Side-chain replacements in a minibinder against phenol hydroxylase

The target is phenol hydroxylase from Alphaproteobacteria, possibly a single domain of it.

Target sequence: MIDEYDPYDRTLDIPDGRNCARVMGVKRNFFVEFEFVAGDPTLTVELVLPIAAFSEFCTVNDVLMLDSTSEEAHKDYEVLCREHGIVPGRPDELLAR

Starting binder sequence: SEEEIVKKVKNILKIVFKFIIKALKIFIKSEDKEALEEHKVKVKIRIPNIDKKLEKKNDLFKSKIEYLKKLVEKGEIDEDELEKIKDKVLNQ

In silico complex, binder last:
């Protein structure tokens, strides 16, 4: 068990001092379920927002997009963004802002 | 420290509160009651087990968040009332 990777251990790649979000999935082809960190990776909040509100949330709070919790979540999120004309945001793209 | 954690929780509540309300208003305006009932706005604050004292305070905060979430889900709070409740939660 020593070398096993736990895909649900999200604290390993969360930068200190940044607002961050990690997509967990899409619901009803309209809502984004995500984890949010407000500067301290030891404190996370799970939220569900409509895609338009999620986009505004990320913009207003200067959110860094982390890797999604799974490949399925990421694919579902990209599809939803494309359907609504929203750029999904990648960690590198947000940092380059 | 306990003061730093409380401050961080208050900041998170301040940030998420506005967007929870915005999401619920979108559901109400859409007139899609089935989507509204199926869609739950979840706020779940998780603090790693760093300090058992803080865990007890975190449980108290979670209870207050759940109460506020239920009030918002009922649609009984307008923006003015919500501001009053937000102030009470933030100034605890």
């Amino acid at each position: 068990m020593i070398d096993e990777y736990d895909p649900y251990d999200r604290t390993l790649d969360i930068p200190d001092g940044r607002n961050c979000a990690r997509v967990m999935g899409v619901k009803r082809n309209f809502f984004v379920e995500f984890e949010f960190v407000a500067g301290d990776p030891t404190l996370t909040v799970e939220l569900v927002l409509p895609i338009a509100a999620f986009s505004e949330f990320c913009t207003v709070n200067d959110v860094l997009m982390l890797d999604s919790t799974s490949e399925e979540a990421h694919k579902d999120y990209e599809v939803l963004c494309r359907e609504h004309g929203i750029v999904p945001g990648r960690p590198d793209e947000l940092l380059a802002r | 420290s306990e003061e730093e954690i409380v401050k961080k929780v208050k900041n998170i509540l301040k940030i998420v509160f506005k967007f929870i309300i915005k999401a619920l208003k979108i559901f109400i305006k859409s007139e899609d009651k089935e989507a509204l009932e199926e869609h739950k706005v979840k706020v779940k604050i998780r603090i790693p087990n760093i300090d058992k004292k803080l865990e007890k305070k975190n449980d108290l905060f979670k209870s207050k968040i759940e109460y506020l979430k239920k009030l918002v889900e009922k649609g009984e709070i307008d923006e003015d009332e919500l501001e009053k409740i937000k102030d009470k939660v933030l100034n605890q």

Every structure here, and every effect on binding at the interface, is a computed prediction rather than a measurement.

1. Does F19→L, in the binder's first helix, tend to improve or spoil binding? Prediction: it seems to do neither. F19 lies against target L49, E56 and F57. Leucine loses E56 but keeps the two hydrophobic partners, which may be enough to match the ring. The starting design remains the current lead.

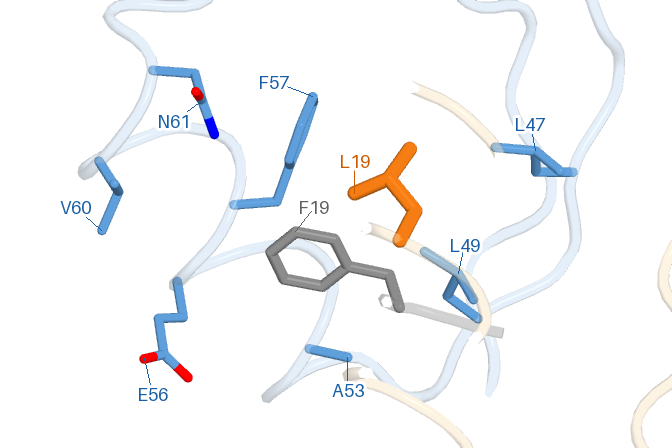
F19→L near target L49, E56 and F57, with the old side chain gray, the new one orange and target residues blue. In every panel, a dashed line is a polar contact in that particular model; the description keeps to bonds found in a majority of the models.

2. Which way does binding move with F19→V? Prediction: downward. This mutant has no reliable docked structure, so its contacts cannot be read. Valine is shorter than leucine and less suited to a helix, and it plausibly fails to span target L49 and F57. F19 stays.

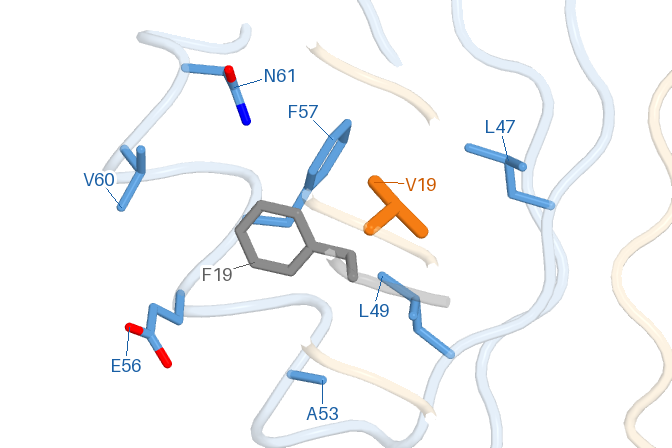
F19→V beside target L49, E56 and F57.

3. What would you expect from V16→I with F27→E, both in the first helix? Prediction: roughly unchanged binding. Isoleucine keeps valine's contacts with target F36 and L47 and adds F57, while binder F19 now reaches target V60. Glutamate still touches target F31, though a charged group is a less natural partner for that ring. A gain and a loss may be cancelling, and neither replacement is kept.

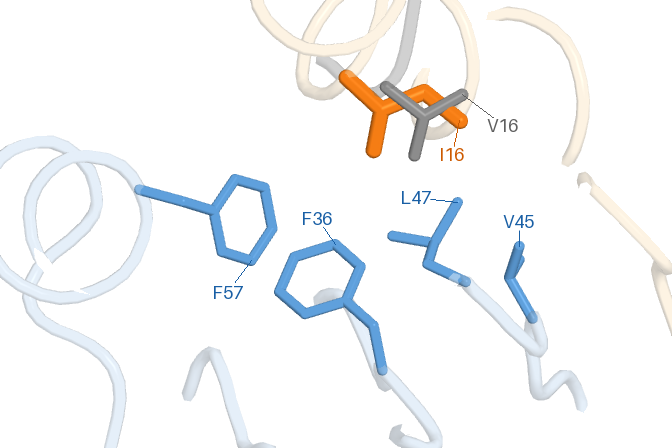
V16→I among target F36, V45, L47 and F57.

4. Is A23→P in the first helix, with E34→Q in the second, an upgrade? Prediction: no, a downgrade. Before the change, A23 rests on target L49 and P50, and E34 only grazes target R28. Afterward, the binder cannot be placed with confidence. Proline breaks helical hydrogen bonding and is the likelier cause, but the pair is not separated. Both are discarded.

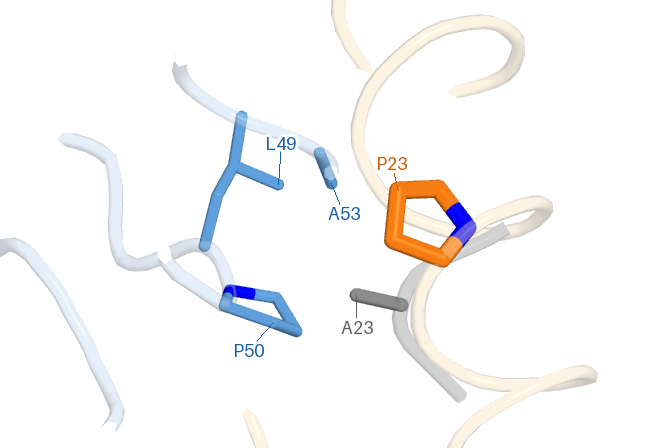
A23→P, laid onto the earlier design's pose, near target L49, P50 and A53.

5. Is it true that F19→W with A23→S leaves binding unaffected? Prediction: no, binding rises sharply. Tryptophan holds target L49, E56 and F57 and extends to V60, while serine keeps target P50 but releases L49. Binder I12 gains target F36, and binder I15 loses target F57. The broader ring probably covers this largely hydrophobic patch more fully, although serine's share is unknown. This mutant becomes the current lead.

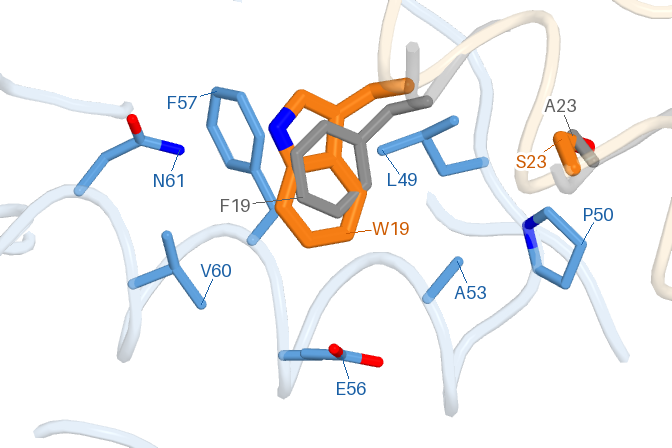
F19→W and A23→S with target L49, P50, E56, F57 and V60.

6. Does I12→V with I15→Q, earlier in the first helix, weaken binding? Prediction: yes, it does. I12 touches target F36, A38 and V45, whereas valine reaches only A38. I15 also leans on target F36, but glutamine finds no lasting partner. Shortening one side chain and making the other polar appears to uncover hydrophobic surface, so both isoleucines stay.

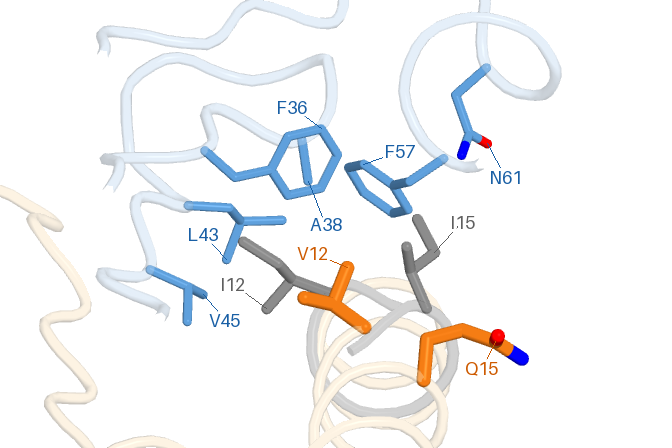
I12→V and I15→Q near target F36, A38 and V45.

7. Does P48→A, in a binder loop, tend to help or harm binding? Prediction: it tends to harm it. Neither residue holds a steady target contact here, yet the binder shifts. Binder I12 loses target F36, while binder I15, F27 and R46 gain target F57, F30 and E33, respectively. These contacts do not explain the decline; proline's rigidity may help shape the loop. P48 is retained.

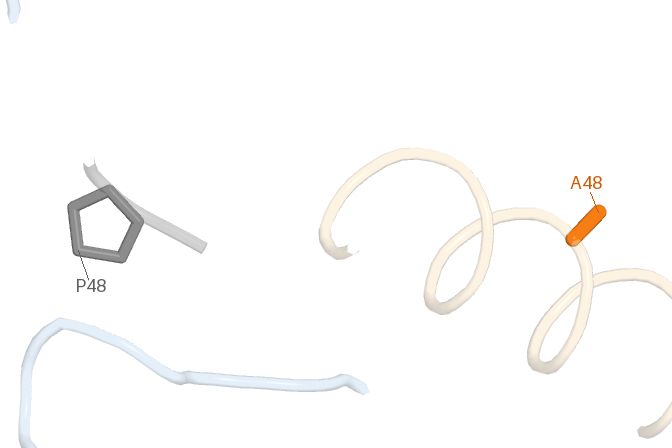
P48→A, with the old binder laid onto the new pose and no target residue close enough to draw.

8. In which direction does binding go with K42→R in a loop and K44→Y in the binder's strand? Prediction: no directional change. K42 forms a salt bridge with target E33; arginine instead pairs with target E46, through both charge and a backbone hydrogen bond. Tyrosine gives up K44's contact with target E46 and bonds to the backbone of target T44. This looks like an even exchange, and the current lead stands.

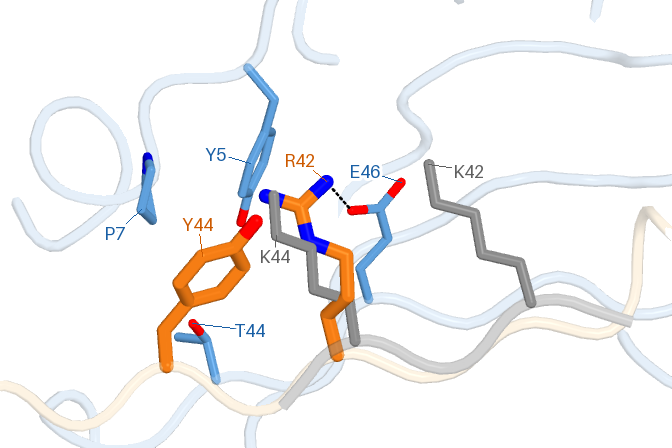
K42→R and K44→Y near target T44 and E46, with the old binder laid onto the new pose.

9. What should we expect from A35→H in the second helix and H39→M in the following loop? Prediction: stronger binding, probably. A35 has no stable partner, but histidine reaches target R28 and F31. Methionine trades H39's contacts with target F31 and V48 for L49. Binder F27 also gains target F30 and P50, and binder K40 forms a backbone hydrogen bond with target V48. Fuller coverage around the target's aromatic rings may explain the gain, and the pair joins the current lead.

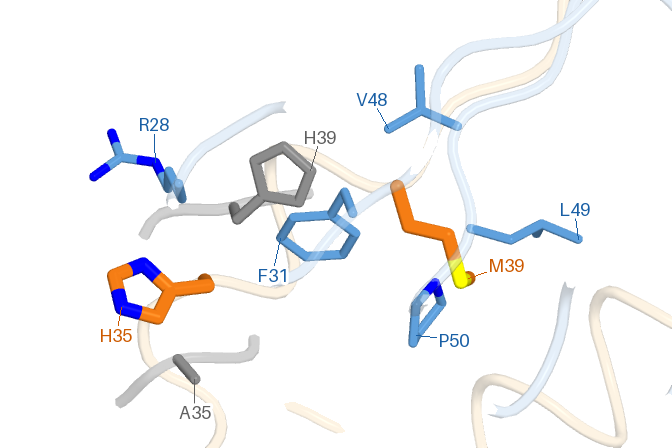
A35→H and H39→M near target R28, F31, V48 and L49, with the old binder laid onto the new pose.

10. Is I47→M, in the loop after the strand, an upgrade? Prediction: no, more of a sidegrade. Both side chains rest on target T42, and target L43 simply changes partners from binder K8 to I12. A flexible hydrophobic residue of similar size seems to serve equally well, so I47 remains.

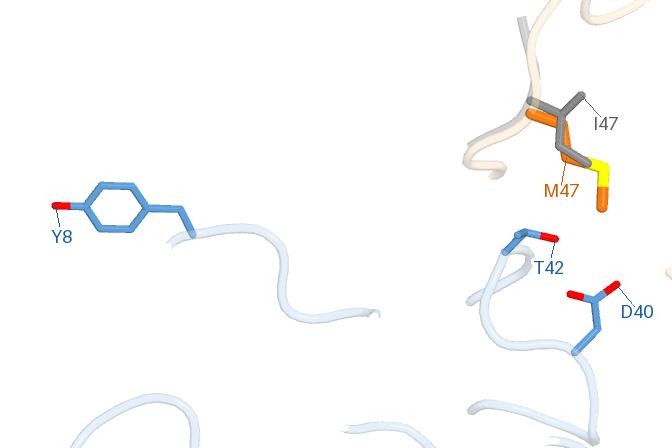
I47→M beside target Y8, D40 and T42.

11. Would E38→W in the second helix, with I47→F, leave binding unaffected? Prediction: no, binding drops. Tryptophan keeps E38's contacts with target R28 and F31 and adds K27, but it cannot keep the salt bridge to R28. Phenylalanine touches target T42 as isoleucine does, and binder V43 gains target V45. The lost charge pair may outweigh the added packing, though either ring could be at fault. Neither is adopted.

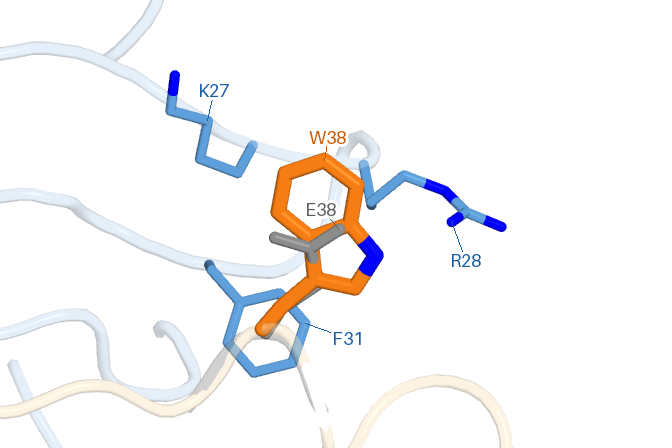
E38→W with target K27, R28 and F31.

12. Does F27→I, with K40→V in the loop before the strand, weaken binding? Prediction: no, binding looks unaffected. Isoleucine keeps target F31 and P50 but loses F30. Valine preserves the backbone bond to target V48 and removes a positive charge close to target K27, while binder M39 moves from target L49 to F31. Reduced repulsion may offset reduced packing, and the current lead is unchanged.

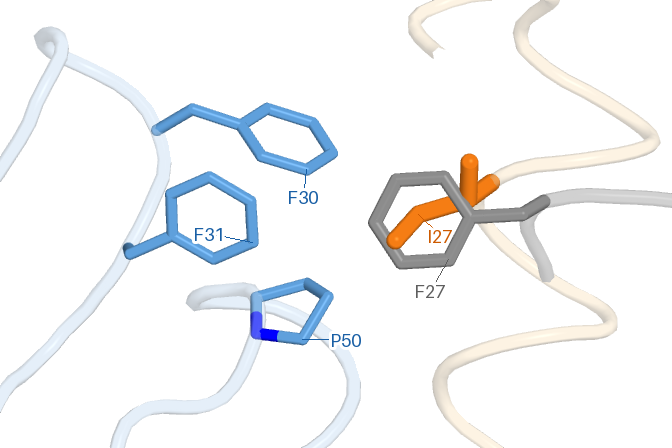
F27→I beside target F30, F31 and P50.

13. Does S23→F with K44→T tend to improve or spoil binding? Prediction: it tends to spoil it. Phenylalanine adds target F31 and L49 to serine's contact with P50, but binder F27 loses target F30 and P50, and binder I26 loses target A53. Threonine keeps the backbone bond to target T44 while giving up lysine's packing and salt bridge with E46. Crowding at position 23, the lost charge pair or both may be responsible, and the mutant is set aside.

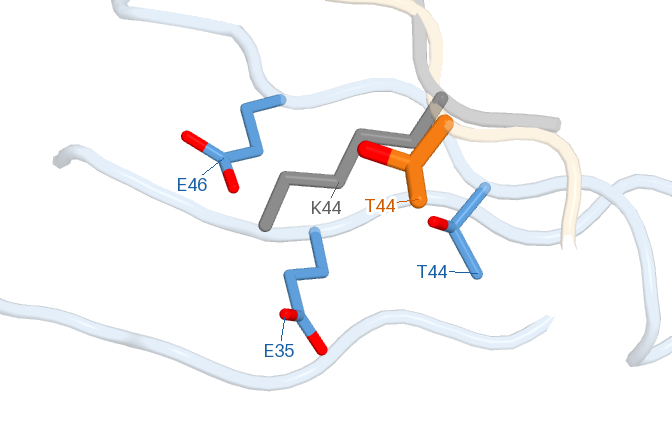
K44→T near target E35, T44 and E46.

14. Which way does K40→P move binding? Prediction: upward, by a large margin. Lysine bonds to the backbone of target V48 but sits near the like charge of target K27. Proline loses that bond and nestles against target K27, F31 and V48. The binder shifts, with its H35, M39 and K42 gaining target F30, F31 and E33, respectively, while contacts with target L43, V45 and A53 are lost. Valine also removes the charge, without a gain in mutant 12, so proline's shape and rigidity probably matter. This is the new current lead.

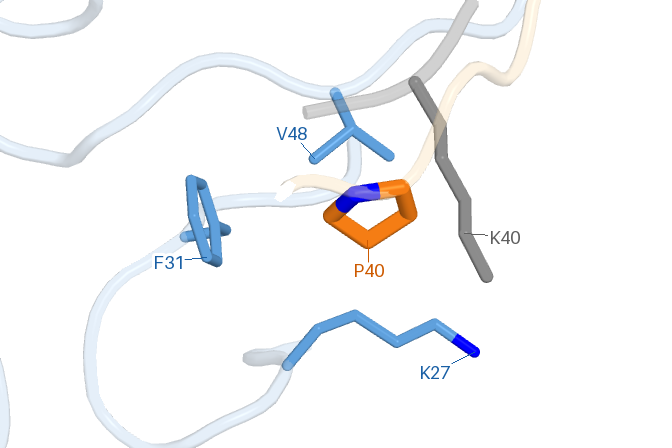
K40→P with target K27, F31 and V48, the old binder laid onto the new pose.

15. What would you expect from H35→Q with I45→V in the strand? Prediction: about the same binding. Glutamine lies against target F30 just as histidine does, so a ring seems unnecessary here. Either residue at position 45 only brushes target L43, T44 and V45, and binder V16 regains target V45. Neither replacement is carried forward.

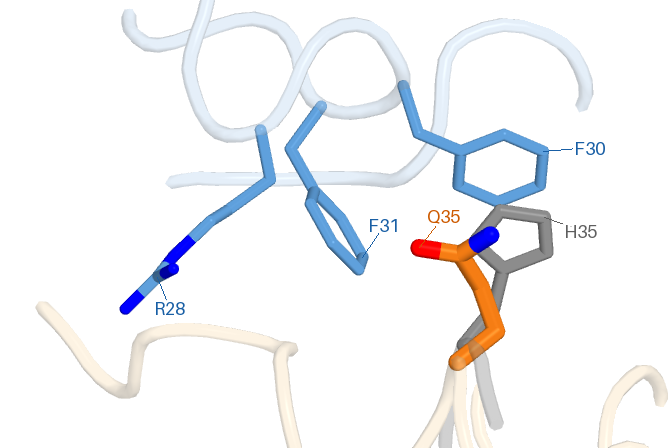
H35→Q near target R28, F30 and F31.

16. Is K44→R an upgrade? Prediction: no, a sidegrade. In the current lead, K44 touches target E46 and bonds to its backbone. Arginine does both and adds a salt bridge, while binder E38 gains contact with target R28. The extra charge pair brings no clear benefit, perhaps because water competes for it, and K44 stays.

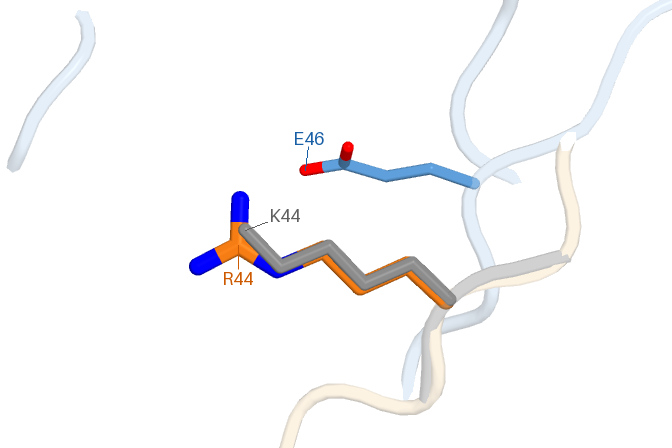
K44→R beside target E46.

17. Is it true that W19→I with H35→W leaves binding unaffected? Prediction: no, binding drops steeply. Isoleucine keeps target L49 and F57 but loses E56 and V60, while tryptophan at 35 touches target F30 as histidine does. Binder K22 gains target E56, but binder P40 and P48 lose target K27 and T42, respectively. Shrinking position 19 is the likelier cause, consistent with mutant 2, though it is not isolated here. Both replacements are rejected.

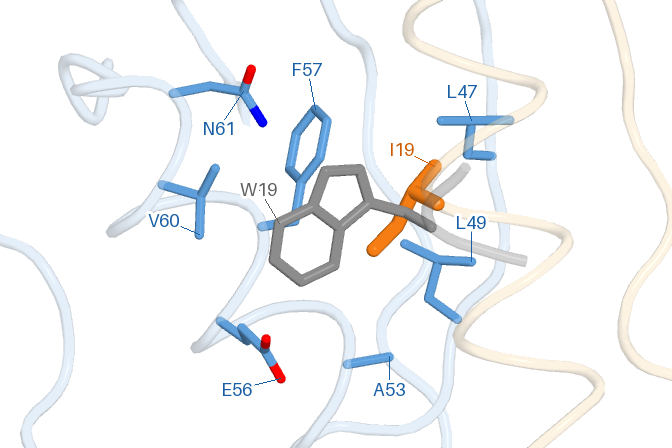
W19→I among target L49, E56, F57 and V60.

18. Do the loop replacements M39→K and I47→T weaken binding? Prediction: yes, greatly. Methionine rests on target F31, whereas lysine only skims V48. Isoleucine packs against target L43, whereas threonine hardly meets T42 or L43. Binder P40 also loses target K27 and V48, and binder I12 loses target F36. New contacts with target L43 and R28 do not appear to compensate for making two hydrophobic positions polar. The current lead holds.

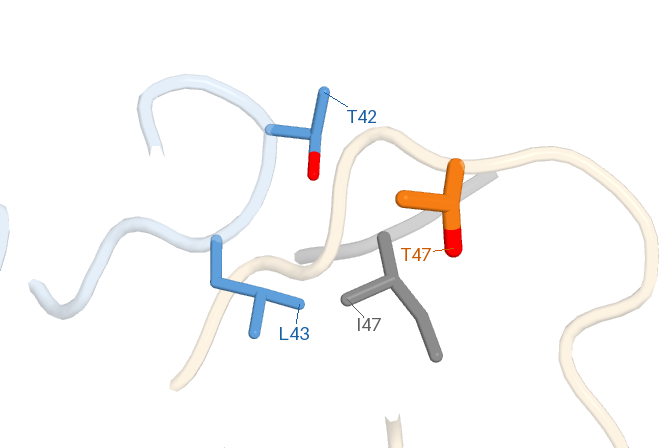
I47→T near target T42 and L43, with the old binder laid onto the new pose.

The best design overall is mutant 14, carrying F19→W, A23→S, A35→H, H39→M and K40→P. It is predicted to bind far better than the starting design, with a confidently modelled interface.

Final binder sequence: SEEEIVKKVKNILKIVFKWIIKSLKIFIKSEDKEHLEEMPVKVKIRIPNIDKKLEKKNDLFKSKIEYLKKLVEKGEIDEDELEKIKDKVLNQ

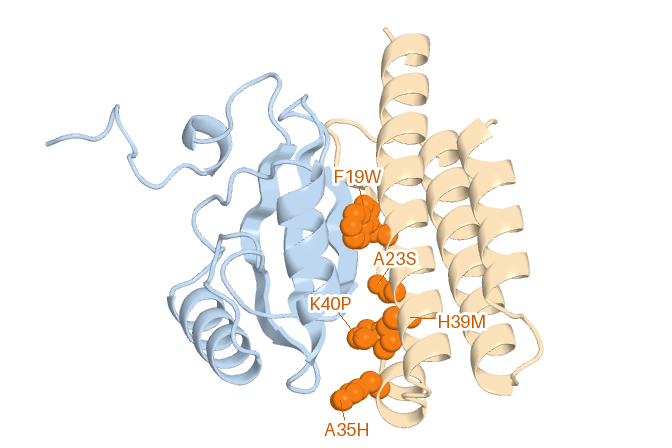
The final complex, with the target pale blue, the binder pale orange and side chains that differ from the start as orange spheres.

What does this target want from a binder? The predictions favor a hydrophobic face on the first helix: I12 and I15 against target F36, V16 against target L47, and a broad ring at 19 across target L49, E56, F57 and V60. They favor a small residue at 23 beside target P50, leaving room for binder F27 to meet target F30 and F31.

Beyond that helix, they favor histidine or glutamine at 35, hydrophobic side chains at 39 and 47, and prolines at 40 and 48, with P40 giving the clearest single gain. In the final model, the binder's strand bonds to the backbone of target T44 and E46, and binder K8, K22, K42 and R46 pair with the target's acidic residues.

The predictions disfavor valine at 19 and alanine at 48. On evidence from paired replacements only, they also argue against isoleucine at 19, proline or bulk at 23, a shorter residue at 12, giving up E38's charge, and polar residues at 15, 39 and 47.